Fitting a nanobody to a YCII-related protein

The surface this nanobody covers on its target, a YCII-related domain-containing protein from Chloroflexota, is a patchwork of helix, strand and loop. It offers aromatic side chains, a stretch rich in glycine and proline, and a few charges.

The target sequence: MASQPDGKQVNTGEMILAQFGLLYVGEPKFSGSEEEGQAHQQRYFAWLDGLGDAAVNRGIPFGPPTRVDATGVSSEAREDRLTGLTIIEAEDMDAAIEIAKACPYIELAALDVVQIFQM

The starting nanobody: QVQLQESGGGLVQAGGSLRLSCAASGSSFRLFRMGWYRQAPGKEREFVAAIYLDGITEYADSVKGRFTISRDNAKNTVYLQMNSLKPEDTAVYYCAVKPLEYPTVQYWGQGTQVTVSS

Structure prediction before any mutation:
Amino acid sequence: MASQPDGKQVNTGEMILAQFGLLYVGEPKFSGSEEEGQAHQQRYFAWLDGLGDAAVNRGIPFGPPTRVDATGVSSEAREDRLTGLTIIEAEDMDAAIEIAKACPYIELAALDVVQIFQM
Amino acid sequence: QVQLQESGGGLVQAGGSLRLSCAASGSSFRLFRMGWYRQAPGKEREFVAAIYLDGITEYADSVKGRFTISRDNAKNTVYLQMNSLKPEDTAVYYCAVKPLEYPTVQYWGQGTQVTVSS
Repeated sequence: MASQPDGKQVNTGEMILAQFGLLYVGEPKFSGSEEEGQAHQQRYFAWLDGLGDAAVNRGIPFGPPTRVDATGVSSEAREDRLTGLTIIEAEDMDAAIEIAKACPYIELAALDVVQIFQM
Repeated sequence: QVQLQESGGGLVQAGGSLRLSCAASGSSFRLFRMGWYRQAPGKEREFVAAIYLDGITEYADSVKGRFTISRDNAKNTVYLQMNSLKPEDTAVYYCAVKPLEYPTVQYWGQGTQVTVSS
């Protein structure tokens, strides 16, 4: 069975979905009313529920990051720190991006969409 | 749904101490992050401190060494011990929590006023 670069297996008569990580980038910057915040949360829950079986993992929260590089070790807060991950299956990267575009999280912060290759 | 009730705010002289509490109720979600933000008049809400399910803590630079965050998982309650208070600590303090299942969701309390007089 040959593997494709996007993690999709090609097999006669079958289609295998690829896996993608939706990385939550930053802390949501909320400045609206309590009602607006609750409405946003409800839209996020609806989006998440709407993933159904496409959600391989609905959510993995991350603790505070520590960066390690050649200059040393840093725990300084950064606006672009990763705060969590949702893992989905989708046909390809374009499909994963359309799912991410619909996520209410992007109204307050950002998502990085990355393919998870199965080797 | 998670409901949050803050308590422990009040008026205190500079150099004094206060202990804030925030009790979470409602949902059976485990709260992987519990913390505090504050908002002074005319300023944006800013991060103060957070504590994670495993006990790891974070502090804003402005409060390090003066404030201590802790949690009681059996009571779903987070505490903020505020020592060596300064007038610039005057703000409404908001409890904020993140449930384990929904890493992007943060529930907010209604806030408790802390006023530090000179």

Every structure and outcome here comes from computation rather than measurement. Residues are numbered sequentially along each chain, not by an antibody scheme. Each trial makes replacements in the binding loops (CDRs) of the current lead, the best design so far, and is judged against it.

Trial 1 makes T104F in CDR3, where the threonine rests against the target's Y24, Y44 and Y105 and hydrogen-bonds to Y44. For T104F, predicted binding is higher, and it becomes the current lead. The ring keeps those neighbours and also reaches target G59, P61 and G84. Fuller packing seems to outweigh the loss of that hydrogen bond and another between binder Y52 and target R81.

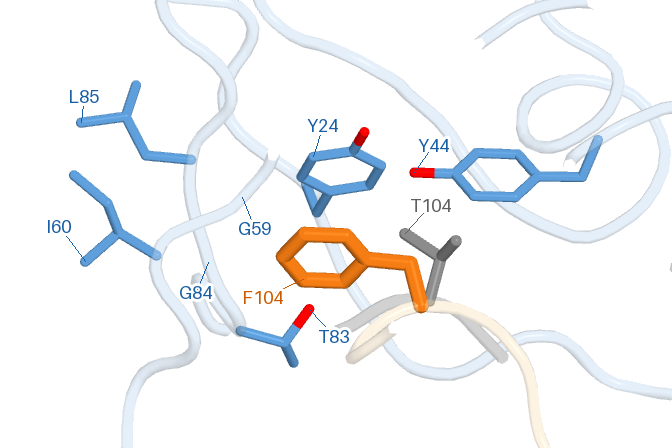
T104F near target Y24, Y44, G59 and G84, with the old side chain gray, the new one orange and target residues blue. These views use one predicted model apiece and draw its polar contacts as dashes; a bond that most other predictions lack is treated as absent in the text.

Trial 2 makes E58D in CDR2, shortening a glutamate that touches target P64 and forms a salt bridge with R81. If E58D is introduced, the computed verdict is impaired binding, so E58 stays. Aspartate keeps both interactions, leaving the decline unexplained by the contacts.

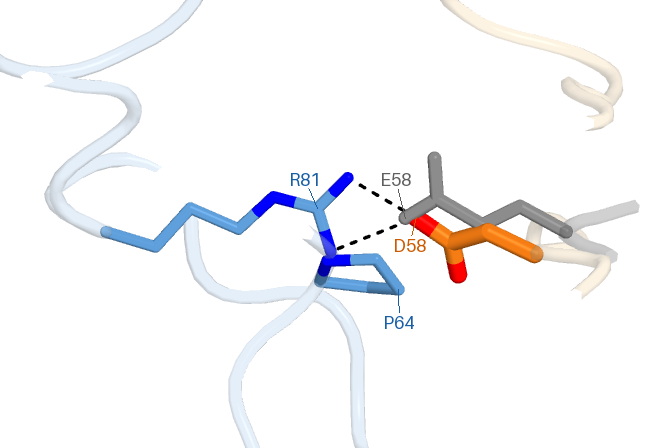
E58D beside target P64 and R81.

Trial 3 combines F32P in CDR1 with F104G, removing one ring from target P61 and another from the patch around Y24. Per the model, the pair probably impairs recognition, and it is dropped. Both new residues only graze the target, and binder K98 loses its salt bridge to target E27. Lost packing is a likely cause, though either replacement could be responsible.

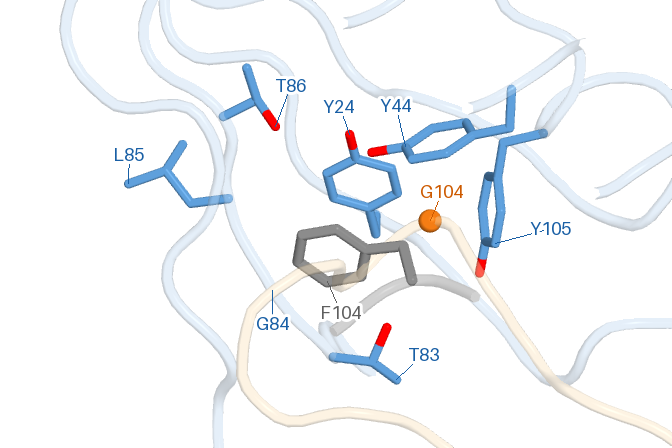
F104G with target Y24, Y44 and Y105.

Trial 4 makes V105G in CDR3, removing a side chain that lies against the target's helical Q41, Y44 and F45. For V105G, predicted binding is about steady, and the current lead stands. Glycine merely brushes Y44, but the binder's framework R45 gains contacts with target S31 and G32, which may compensate.

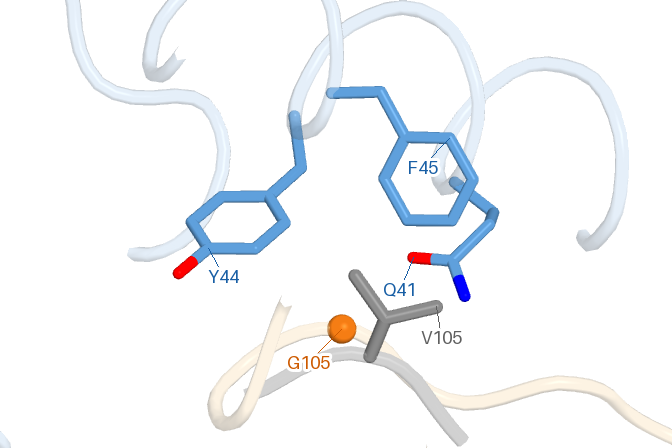
V105G facing target Q41, Y44 and F45.

Trial 5 makes E58W, putting a large aromatic in place of the glutamate by target P64 and R81. With E58W introduced, the computed verdict is little change, and E58 is kept. Tryptophan spreads across target P64, P65, A77 and R81 and hydrogen-bonds to the S75 backbone. That broader contact may offset the missing salt bridge.

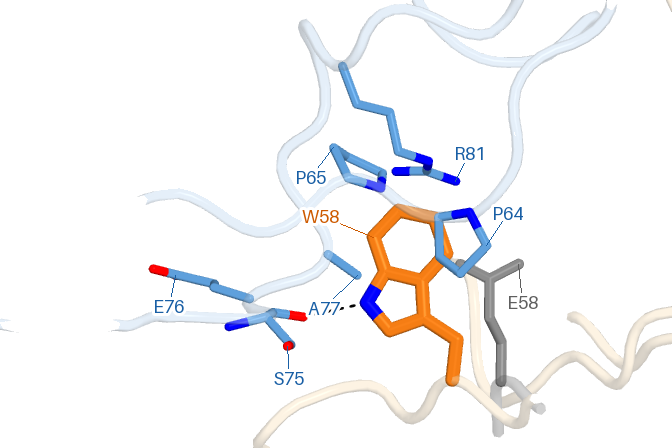
E58W among target P64, P65, S75, A77 and R81.

Trial 6 pairs K98R and Y102F in CDR3. The lysine forms a salt bridge with target E27, while the tyrosine leans on target F45 and L48. Per the model, the pair probably enhances recognition, and both join the current lead. R98 keeps the bridge and reaches target P28, while F102 covers the same greasy patch without a hydroxyl. Framework Y37 and R45 also gain hydrogen bonds to target E27 and S31, respectively. Longer reach or a better nonpolar match could each help.

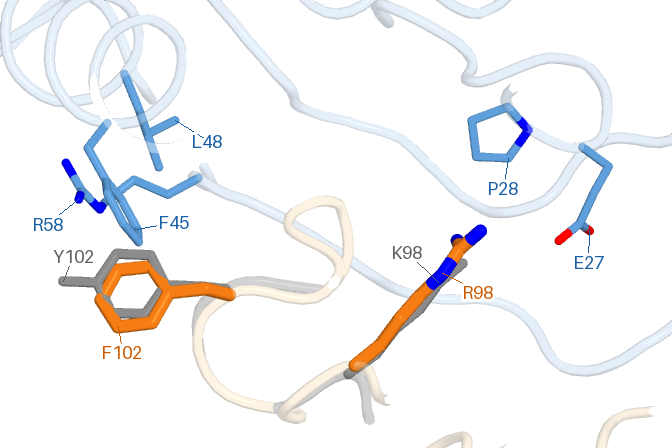
K98R and Y102F with target E27, P28, F45 and L48.

Trial 7 makes P103Q and Y107I in CDR3, where the proline sits on target G59 and P61 and the tyrosine on Q41. For this pair, predicted binding is lower, and neither is kept. Q103 adds a hydrogen bond to the G59 backbone, but I107 scarcely reaches Q41. Losing proline's rigidity or tyrosine's broad face may cost more than the bond returns.

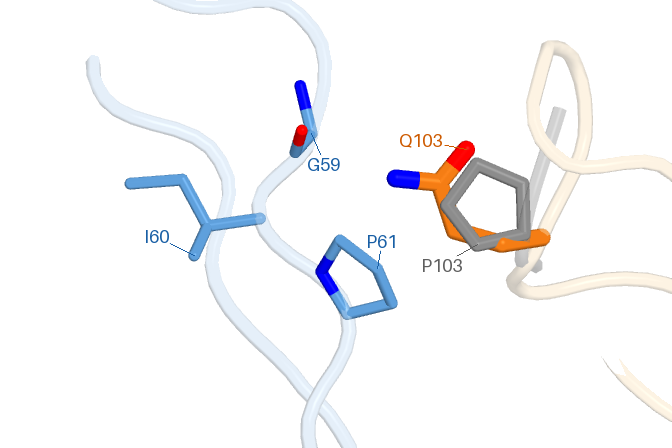
P103Q along target G59, I60 and P61.

Trial 8 combines F32V with I56F in CDR2, changing residues that touch target P61 and P64, respectively. If both are introduced, the computed verdict is impairment, so they are discarded. F56 still meets P64, but V32 makes no lasting contact, and binder R98 and P103 lose some packing. The smaller residue at 32 is a plausible but unproven cause.

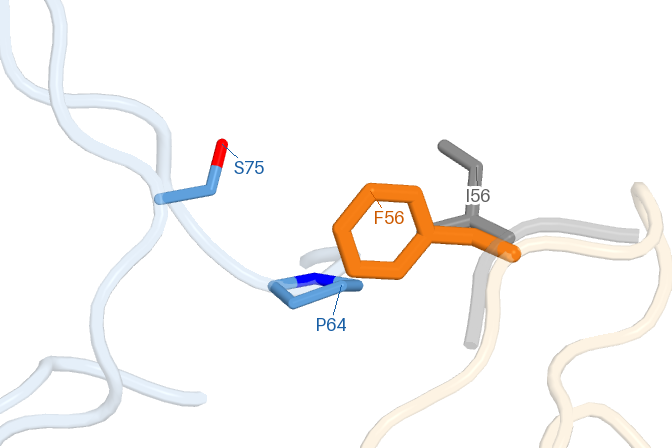
I56F near target P64 and S75.

Trial 9 makes R33M in CDR1 and Y52E in CDR2. The arginine now pairs with target E27, though close to the positive R81, and the tyrosine covers target G63 and P64. Per the model, these replacements probably impair recognition severely, and the current lead stands. The nanobody sits differently, with M33 grazing P64 and E52 finding no stable partner. Removing a salt bridge and a ring together may undermine the original arrangement.

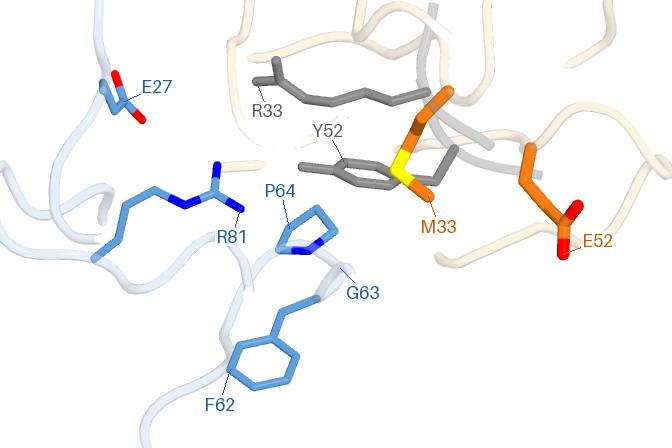
R33M and Y52E with target E27, G63, P64 and R81.

Trial 10 makes R33K at the contact with target E27 and V105L against target Q41, Y44 and F45. For this pair, predicted binding is lower, and it is dropped. Both residues keep their partners, but framework hydrogen bonds to target E27 and S31 disappear. Even conservative changes in shape may disturb the fit elsewhere.

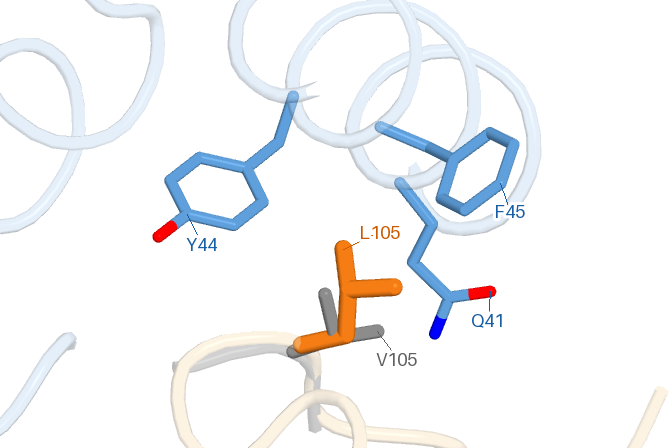
V105L beside target Q41, Y44 and F45.

Trial 11 makes Y52M over target G63 and P64, and V105I against that same helix. With both introduced, the computed verdict is severe impairment, and neither is kept. M52 loses target G63, I105 loses target F45, and the framework lets go of target S31 and G32. A flat ring may suit the exposed backbone at glycine better than methionine does, although isoleucine could share the blame.

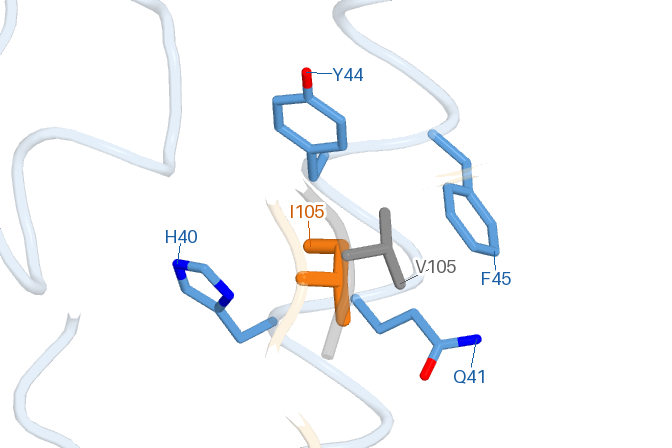
V105I with target H40, Q41, Y44 and F45.

Trial 12 makes R98K, at the contact with target E27 and P28, and P103G, over target G59 and P61. Per the model, the pair probably impairs recognition, so R98 and P103 stay. Lysine keeps the salt bridge but misses P28, and glycine holds no contact. Less packing and a floppier CDR3 could both contribute.

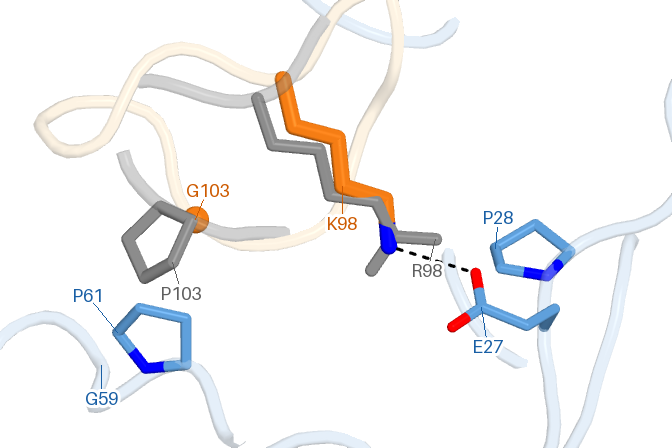
R98K and P103G with target E27, P28, G59 and P61.

Trial 13 revisits R33K, beside target E27, together with F104L, whose ring now touches target Y24, G59, I60 and G84. For this pair, predicted binding is much lower, and it is discarded. K33 retains its salt bridge, but L104 keeps only Y24. The fall is steeper than when R33K accompanied V105L, suggesting that leucine fills this site poorly.

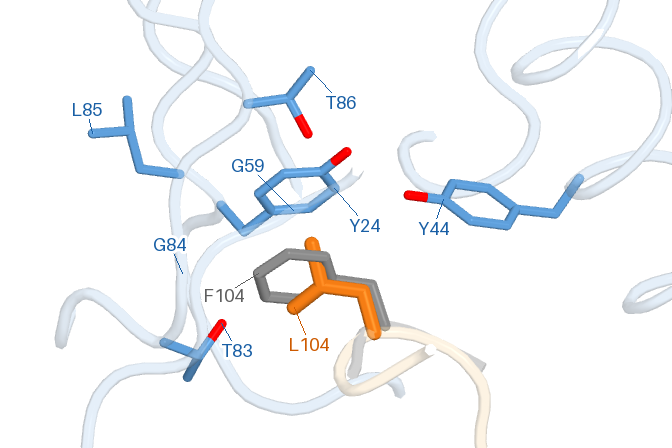
F104L among target Y24, Y44, G59 and G84.

Trial 14 makes F32I against target P61 and R98M against target E27 and P28. If both are introduced, the computed verdict is severe impairment, and the current lead stands. I32 still touches P61, whereas the uncharged M98 loses both partners. Binder E58 also ends up near the negative E27, so a poorer charge balance is a reasonable suspect.

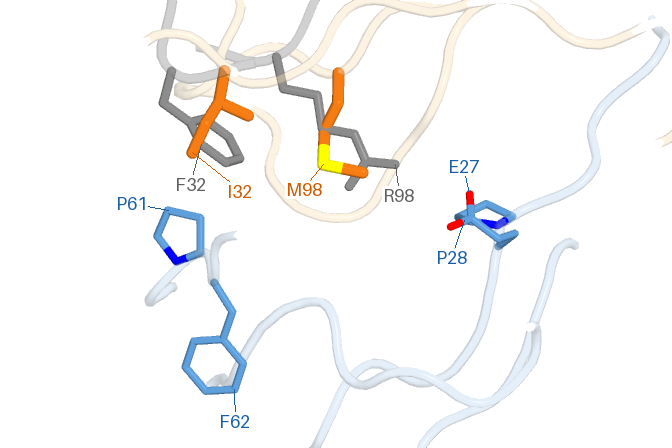
F32I and R98M with target E27, P28, P61 and F62.

Trial 15 makes F32Y, on target P61, and D54N, at a CDR2 position with no lasting target contact. Per the model, the pair probably enhances recognition, and both enter the current lead. Y32 still rests on P61 and N54 remains unengaged. The contacts do not explain the gain, which could come from the added hydroxyl, the removed charge or both.

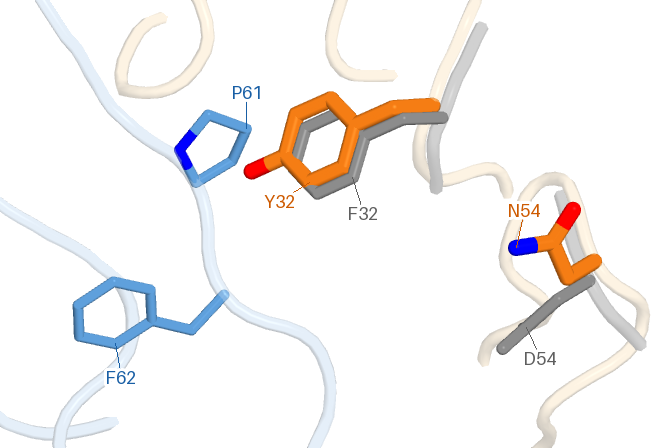
F32Y and D54N with target P61 and F62.

Trial 16 makes Y52L and F102M, replacing one ring on target G63 and P64 and another on F45 and L48. For this pair, predicted binding is much lower, and neither is kept. The model cannot place the nanobody reliably, so new contacts cannot be read. Hydrophobicity without aromatic shape may be insufficient at one or both sites.

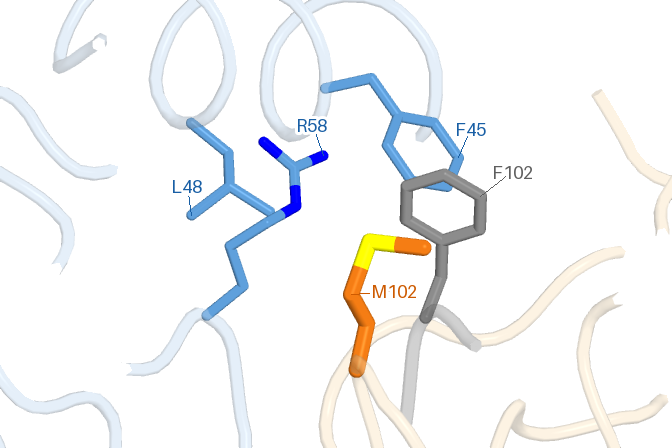
F102M with target F45, L48 and R58.

Trial 17 makes I56S and Q106K. The isoleucine touches target P64, and the CDR3 glutamine hydrogen-bonds through its backbone to target Q41. With both introduced, the computed verdict is severe impairment, and they are dropped. Again no trustworthy complex emerges, so lost nonpolar contact and added charge remain only possible explanations.

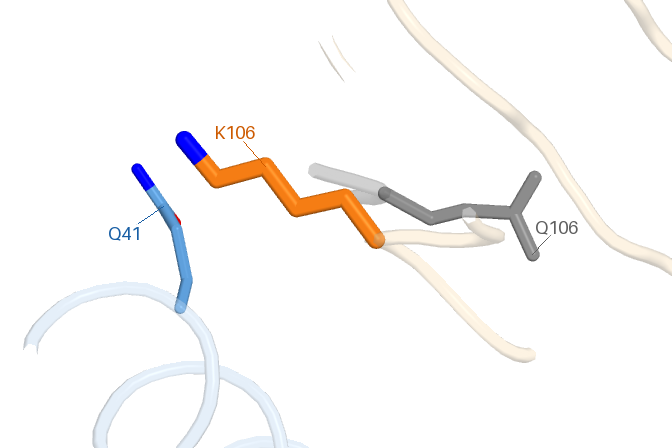
Q106K with target Q41.

The best design is the one from trial 15, carrying F32Y, D54N, K98R, Y102F and T104F. Its predicted binding is far better than the starting nanobody's, and its interface is modelled with confidence.

The final sequence: QVQLQESGGGLVQAGGSLRLSCAASGSSFRLYRMGWYRQAPGKEREFVAAIYLNGITEYADSVKGRFTISRDNAKNTVYLQMNSLKPEDTAVYYCAVRPLEFPFVQYWGQGTQVTVSS

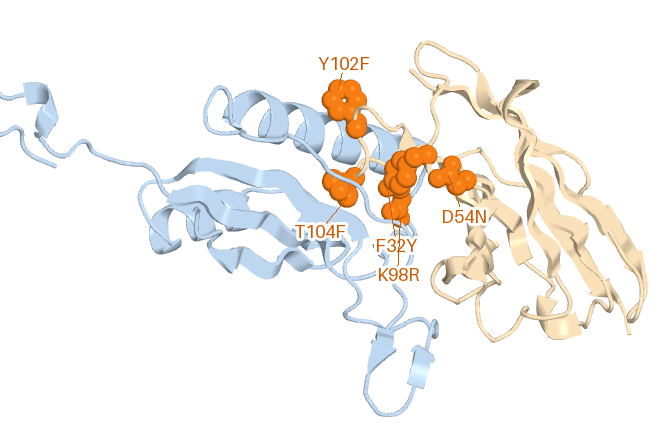
The final complex, with the target pale blue, the binder pale orange and side chains that differ from the start as orange spheres.

The predictions favor a binder built around a nonpolar CDR3. The clearest evidence is for phenylalanine at 104, which helps on its own and reaches target Y24, the G59 to P61 loop and the G84 strand. Paired replacements point, less directly, to proline at 103 and to rings at 102 against target F45 and L48, at 52 over G63 and P64, and at 32 on P61. They also support keeping isoleucine at 56 and arginines at 33 and 98, both paired with target E27. Framework Y37 and R45 extend the interface along the target loop from E27 to G32.

The predictions tolerate tryptophan at binder position 58 and glycine at 105, without rewarding either. They disfavor aspartate at 58, along with the tested combinations that strip out interface rings, enlarge V105, replace P103, shorten or neutralize the arginines at 33 and 98, or pair serine at 56 with lysine at 106.